The target is a type II toxin-antitoxin system HicA family toxin from Rhodoblastus.

Target sequence: MHQHSRKTLHAFFAHPIAGNIDFKDAEHALTGLGALVEPKNGGKVELSLHGQKTQLHCTHHTLTHEDVIHIRKWLESCGITAESFPA

Starting minibinder sequence: NSAMFRRSLRRANRMIDRSKLSGRRKRRLRRKAKFMIDTAAEAGSLKVARTIIAALFKVVRRAIQ

Backbone model:
Amino acid sequence: MHQHSRKTLHAFFAHPIAGNIDFKDAEHALTGLGALVEPKNGGKVELSLHGQKTQLHCTHHTLTHEDVIHIRKWLESCGITAESFPA
Amino acid sequence: NSAMFRRSLRRANRMIDRSKLSGRRKRRLRRKAKFMIDTAAEAGSLKVARTIIAALFKVVRRAIQ
């Protein structure tokens, strides 16, 4: 269970850009870091971690490449990188 | 350092147990606290682990207010 969340977190930093990250898996793994997840109007979800807020538009079951890059940058702004959870 | 993680989880659970949340909400929050502590224990550095623990108490405080 935690191993799957660890793989999901690491996938945000994968090269080439991961195309198979499920939205619900991403949300679950991010809550393990302490992210607050708040539903917003229009199919959006607000993520908040360490005072850094971002939004993700939940249009599909899997994250687009743009979504992955967006979350990667947000995690990096929070001090989290691939090395935070070594394989 | 398993002692740090055990102490942090014990403290979070005490805060939850003393709150006015419903029993169902307390159980859900305790599960989330355990998940966050397990995530911190898997972190590759103490800095990241402590960051997650700090976030745990922010999550708990927000939920029980």

All structures and binding effects described here are computed rather than measured, and they could be mistaken.

## Mutant 1: T51Q

Q: Is T51Q likely to make the binder stickier toward the target?

A: Yes, likely stickier, and it becomes the running best. Thr51, on the binder's third helix, rests against target His50, and Gln51 does the same. Glutamine is longer and more flexible, so it may meet the histidine ring more comfortably, but the contacts alone don't explain the gain.

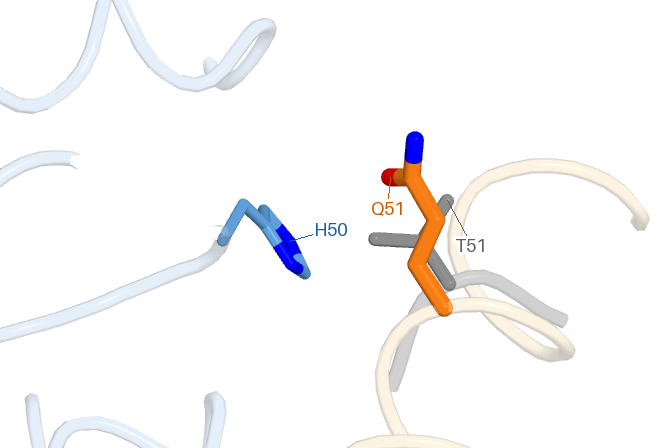
The T51Q swap beside target His50, with the old side chain in gray, the new one in orange and the target in blue. These views use one predicted model apiece and draw its polar contacts as dashes; the discussion ignores those that don't recur across predictions.

## Mutant 2: F35S+I52M+A55G

Q: What is the expected affinity change for the F35S+I52M+A55G mutant?

A: A large predicted decrease. In the running best, Phe35 on helix 2 lies against target His2, Ser5, His28 and Gly32, while binder Ile52 and Ala55 on helix 3 meet target Leu33 and Gly34, respectively. The mutant has no reliable bound position. Losing an aromatic ring, reshaping a hydrophobic side chain and putting glycine in a helix could each hurt, and their effects can't be separated here.

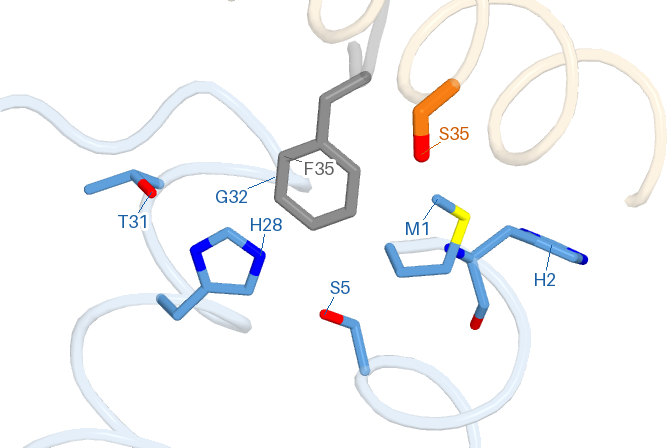
The F35S swap among target His2, Ser5, His28 and Gly32.

## Mutant 3: V48L

Q: Would trading the running best for the V48L mutant be expected to improve our hit?

A: Yes, a predicted improvement. Val48 on binder helix 3 only grazes target Ser84 and Phe85, whereas Leu48 settles against both. The extra carbon probably gives it the reach to fill this hydrophobic spot. Elsewhere, binder Thr39 picks up target Leu33, and binder Met36 lets go of target Gly34. The running best now carries V48L+T51Q.

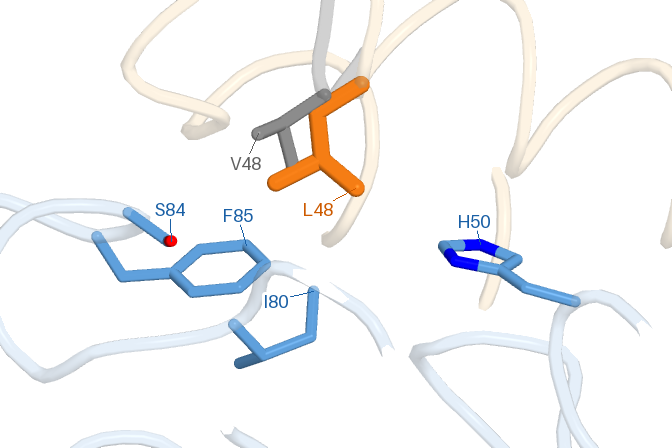
The V48L swap with target His50, Ile80, Ser84 and Phe85.

## Mutant 4: I52Q

Q: Is the binder predicted to bind the target better with I52Q?

A: No, far worse. Binder Ile52 sits against target Leu33, and with glutamine there the complex can't be modelled with confidence. The likely problem is burying a polar amide against a leucine side chain that offers it no hydrogen bonds.

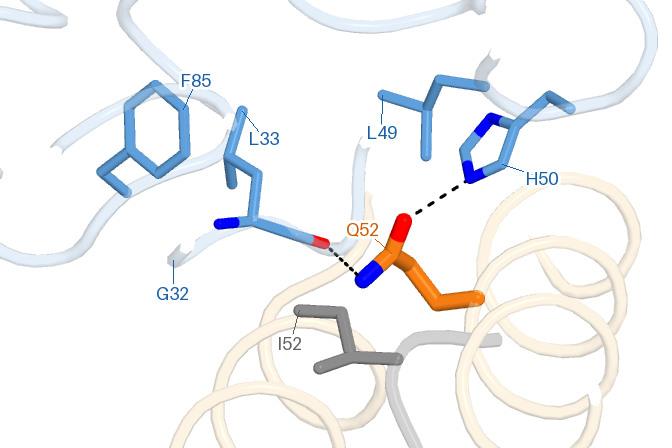
The I52Q swap near target Gly32, Leu33 and Phe85.

## Mutant 5: Q51S

Q: How does the Q51S mutant stack up against the running best on predicted binding?

A: Roughly level, so the binder keeps Gln51. That glutamine now only brushes target His50, while serine makes a hydrogen bond to it. A new hydrogen bond need not pay off, perhaps because both partners give up bonds to water to form it.

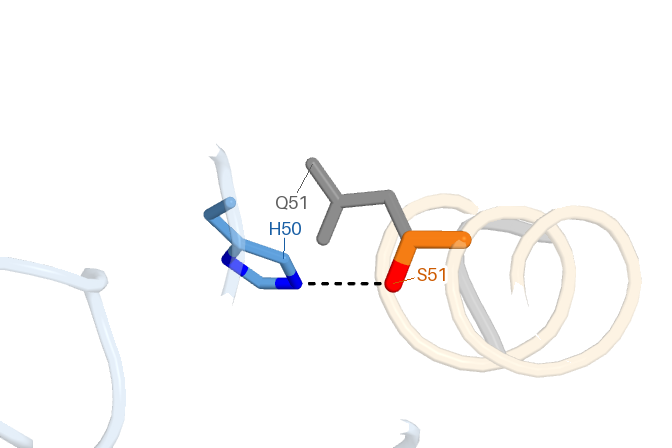
The Q51S swap next to target His50.

## Mutant 6: I52R

Q: Is it true that I52R would leave binding to the target unaffected?

A: No, binding is predicted to drop sharply. The hydrophobic pairing of binder Ile52 with target Leu33 is gone, and no convincing binding mode emerges. Arginine is long and charged, and together with the glutamine result this suggests the site needs a nonpolar side chain.

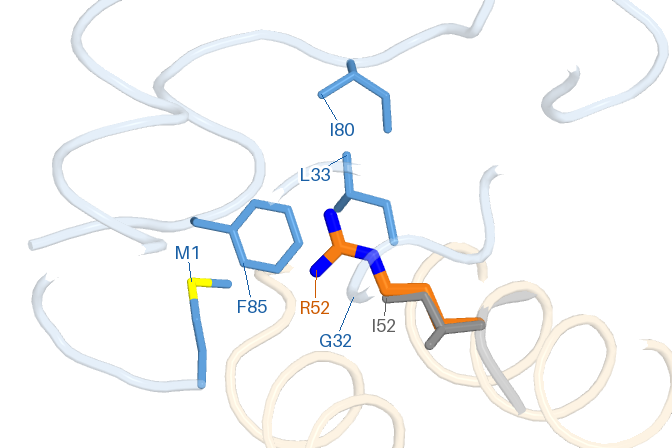
The I52R mutant overlaid on the running best's pose, near target Leu33, Ile80 and Phe85.

## Mutant 7: K32L+F35S+G44A

Q: Is K32L+F35S+G44A likely to make the binder stickier?

A: No, likely much less sticky. Before the swaps, binder Lys32 on helix 2 has no lasting contact, binder Phe35 covers the patch around target His28, and Gly44 in the binder's loop makes a backbone-to-backbone hydrogen bond with target Ser84. Afterward, the binder's placement is uncertain. F35S is a suspect, having now appeared in two large losses, but alanine could also strain a loop shape that suits glycine.

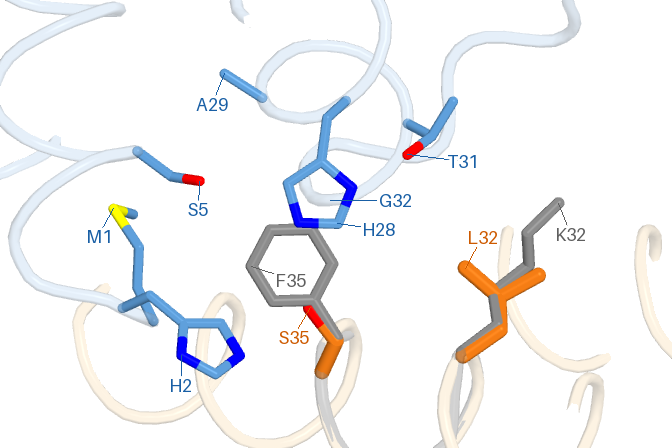
The F35S and K32L swaps overlaid on the running best's pose, with target His2, His28, Thr31 and Gly32.

## Mutant 8: L48Q

Q: What affinity change should we expect from L48Q?

A: A predicted decrease. Binder Leu48 touches target Ser84 and Phe85, but Gln48 keeps only Phe85. Binder Ile52 also comes into contact with that ring, without making up the difference. Glutamine has length to spare, so leucine's advantage probably comes from combining reach with a hydrophobic tip.

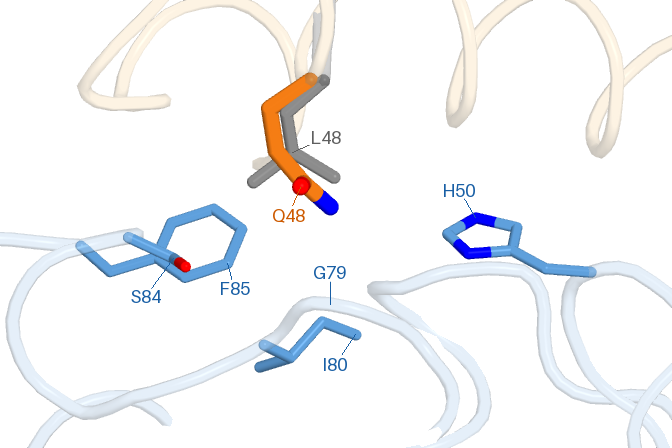
The L48Q swap beside target Ile80, Ser84 and Phe85.

## Mutant 9: I52V

Q: Would replacing the running best with the I52V mutant improve our hit?

A: No, a predicted setback. Where binder Ile52 presses on target Leu33, Val52 only skims that residue and its neighbor Gly32. Binder Thr39 gains a hydrogen bond to the backbone of target Gly32, but that isn't enough. Valine is hydrophobic and branched like isoleucine, just one carbon smaller, so size appears to matter here too.

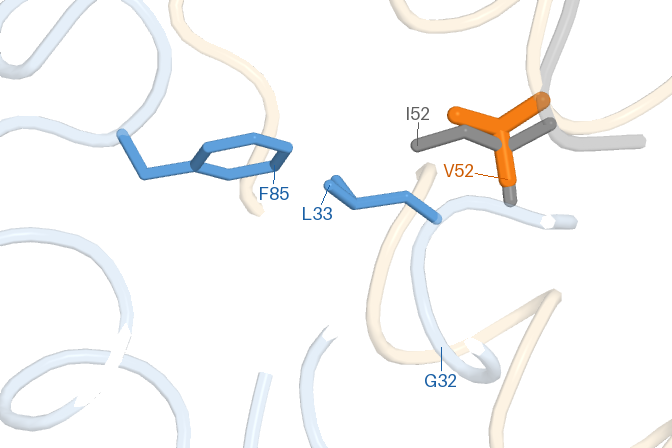
The I52V swap with target Gly32, Leu33 and Phe85.

## Mutant 10: A55S

Q: Does the modelled binder hold the target better with A55S?

A: No, about the same, and the binder keeps Ala55. Both alanine and serine fit against target Gly34 from this spot on helix 3. Glycine lets a helix approach closely, which plausibly suits either small residue, and the added hydroxyl finds no hydrogen bond to the target.

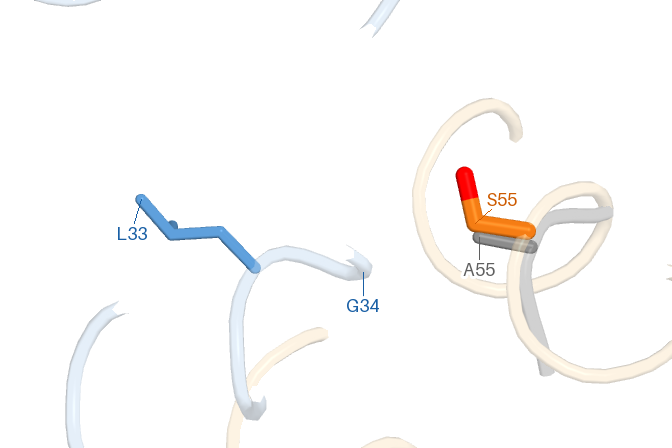
The A55S swap near target Leu33 and Gly34.

## Mutant 11: A43L

Q: How does the A43L mutant compare with the running best on computed binding?

A: Behind it. Ala43 in the binder's loop hardly reaches target Ser84 and Phe85, while Leu43 makes firm contact, and binder Gln51 gains a hydrogen bond to target His50. However, binder Met36 loses target Gly32, binder Thr39 loses target Phe85, and binder Asp38 loses its backbone hydrogen bond with target Met1. The larger side chain may act as a wedge, improving its own contacts while lifting helix 2 away.

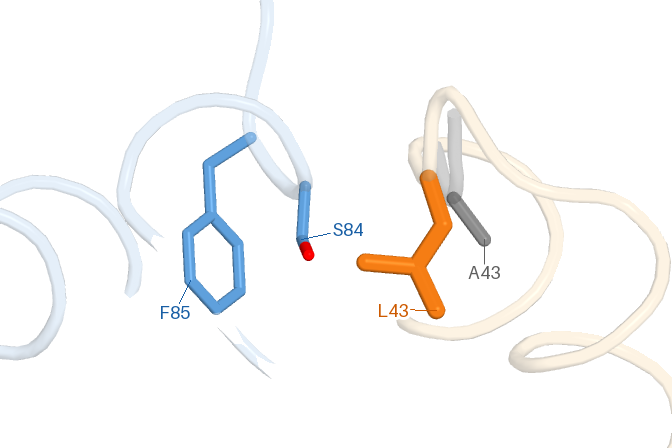
The A43L swap beside target Ser84 and Phe85.

## Mutant 12: D38M

Q: Is it true that D38M would leave binding unaffected?

A: No, binding is expected to drop. Asp38 on binder helix 2 shares a backbone hydrogen bond with target Met1, whereas Met38 just brushes target His2. Binder Thr39 and Glu42 also lose target Met1, with Glu42 moving its contact and hydrogen bond to target His2. Since methionine has the same backbone, the effect is probably indirect, through a shift in the target's N-terminus.

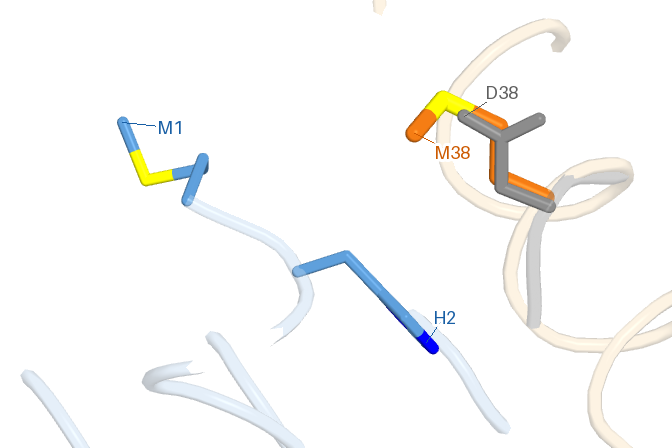
The D38M swap with target Met1 and His2.

## Mutant 13: F35Y+D38N+I52W

Q: Is F35Y+D38N+I52W likely to give a stickier binder?

A: No, likely far less sticky. The swaps alter binder Phe35 on the target's His28 patch, binder Asp38 at target Met1 and binder Ile52 at target Leu33, and no dependable bound structure results. The first two are chemically modest, while tryptophan is much bulkier than isoleucine. Crowding at position 52 is a reasonable guess, though none of these swaps is tested alone.

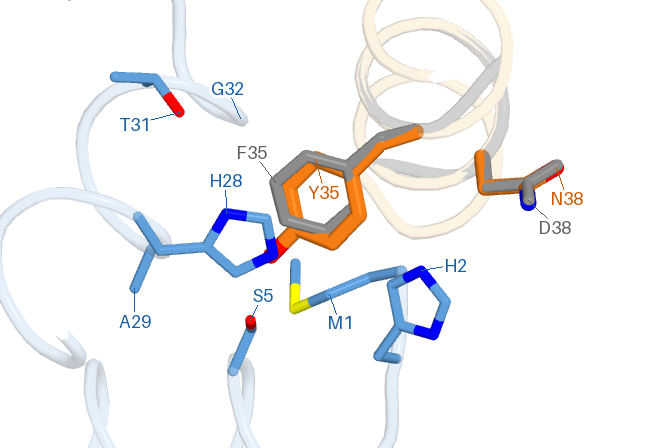
The F35Y and D38N swaps overlaid on the running best's pose, with target Met1, His2, His28 and Gly32.

## Mutant 14: M36I+L46P+Q51R

Q: What is the expected affinity change for M36I+L46P+Q51R?

A: A large predicted increase, and all three swaps join V48L in the running best. On binder helix 2, Met36 touches target Gly32, while Ile36 spans target Gly32 and Gly34. Binder Arg51 lies against target His50, which Gln51 only grazed. At binder position 46, early in helix 3 where proline is often tolerated, neither residue keeps steady contact with the target.

Elsewhere, binder Lys32 reaches target Thr31, binder Ile52 reaches target Phe85, and binder Thr39 hydrogen-bonds to the backbone of target Gly32. Binder Glu42 gives up its hydrogen bond to target Met1. The helices seem to seat more snugly, but no single swap can claim the credit.

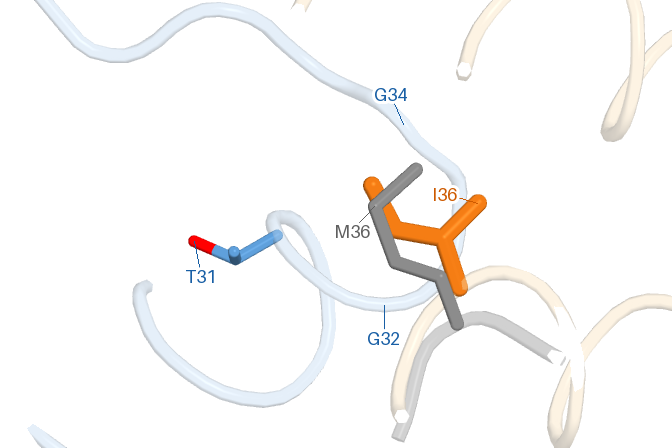
The M36I swap beside target Thr31, Gly32 and Gly34.

## Mutant 15: T39L

Q: Would moving from the running best to the T39L mutant improve our hit?

A: No, a large predicted setback. Thr39 on binder helix 2 nestles among target Gly32, Leu33 and Phe85 and hydrogen-bonds to that glycine's backbone. With leucine, the binder can't be placed reliably. Leucine lacks the hydroxyl and is probably too large for the space.

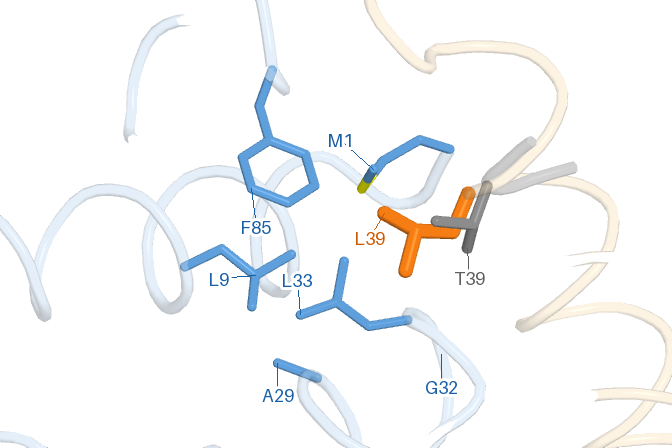
The T39L swap among target Gly32, Leu33 and Phe85.

## Mutant 16: R51I+V59H+R62W

Q: Is the binder expected to bind better with R51I+V59H+R62W?

A: No, far worse. All three swaps are on binder helix 3. Ile51 still touches target His50. His59 keeps Val59's contact with target Leu36 but loses target Gly34. Trp62 lies against target Leu36 and Glu38, but can't form Arg62's salt bridge to that glutamate. The lost charge pair and a poorer fit at position 59 are plausible causes, though their shares are unknown.

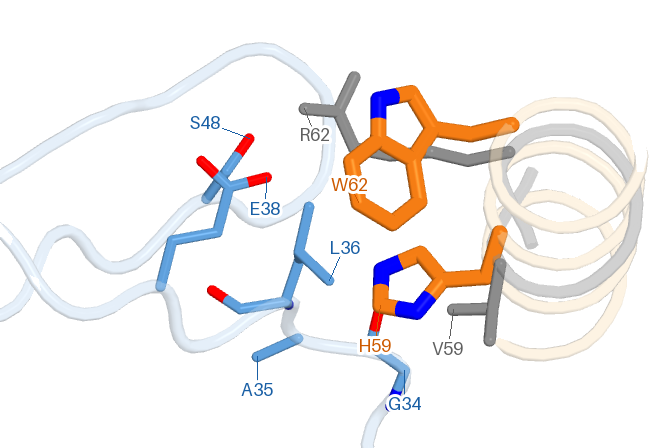
The V59H and R62W swaps with target Gly34, Leu36 and Glu38.

## Mutant 17: I36T

Q: How does I36T stack up against the running best on predicted binding?

A: Behind it. Binder Ile36 covers target Gly32 and Gly34. Thr36 keeps the first, loses the second and hydrogen-bonds to the backbone of target Thr31. Binder Glu42 regains its hydrogen bond to target Met1, but binder Val59 also slips off target Gly34. The new polar bonds apparently don't repay the lost nonpolar cover.

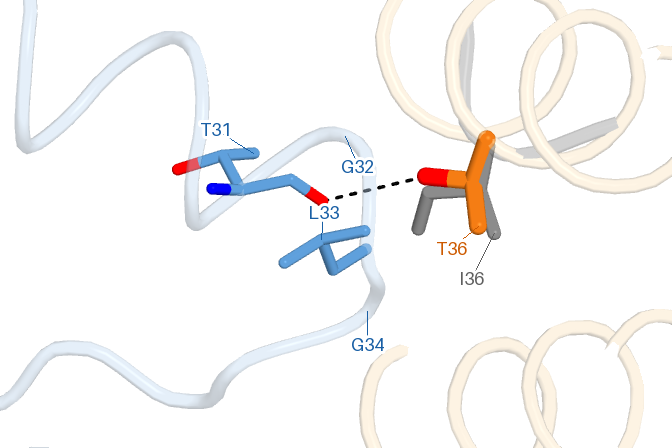
The I36T swap near target Thr31, Gly32, Leu33 and Gly34.

## The overall best

Mutant 14 is the best design, with far better predicted binding than the start and a confidently modelled interface. It differs from the start by M36I+L46P+V48L+T51R.

Final sequence: NSAMFRRSLRRANRMIDRSKLSGRRKRRLRRKAKFIIDTAAEAGSPKLARRIIAALFKVVRRAIQ

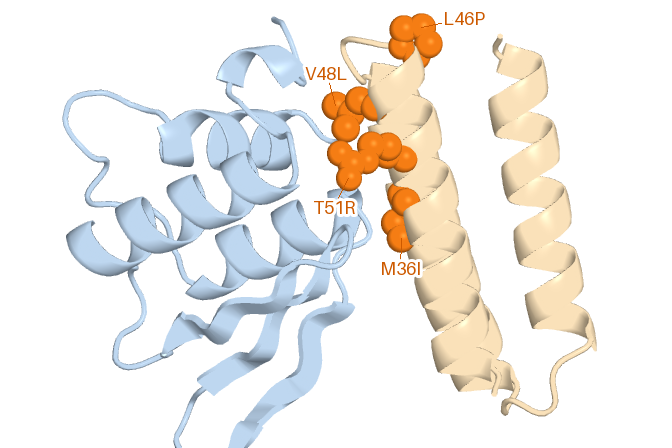
The final complex, with the target in pale blue, the binder in pale orange and the side chains that differ from the start as orange spheres.

## What this target wants

The predictions favor a close, mostly nonpolar fit over target Gly32, Leu33, Gly34 and Phe85. On the binder, that means isoleucine at 52, leucine at 48, a hydrophobic residue such as isoleucine at 36, and a compact threonine at 39 that can hydrogen-bond to the target's backbone.

They also favor keeping the binder's aromatic Phe35, loop Gly44, Val59 and Arg62, which pairs with target Glu38, although that evidence comes only from combined swaps. Binder position 55 accepts either alanine or serine. Position 51, facing target His50, is fairly permissive: glutamine and serine fare alike, and the best design uses arginine.

The models disfavor polar or smaller side chains at binder position 52, polar ones at 36 and 48, leucine's bulk at 39 or 43, and methionine in place of Asp38. An added contact or hydrogen bond is not enough to improve predicted binding, especially when the surrounding fit suffers.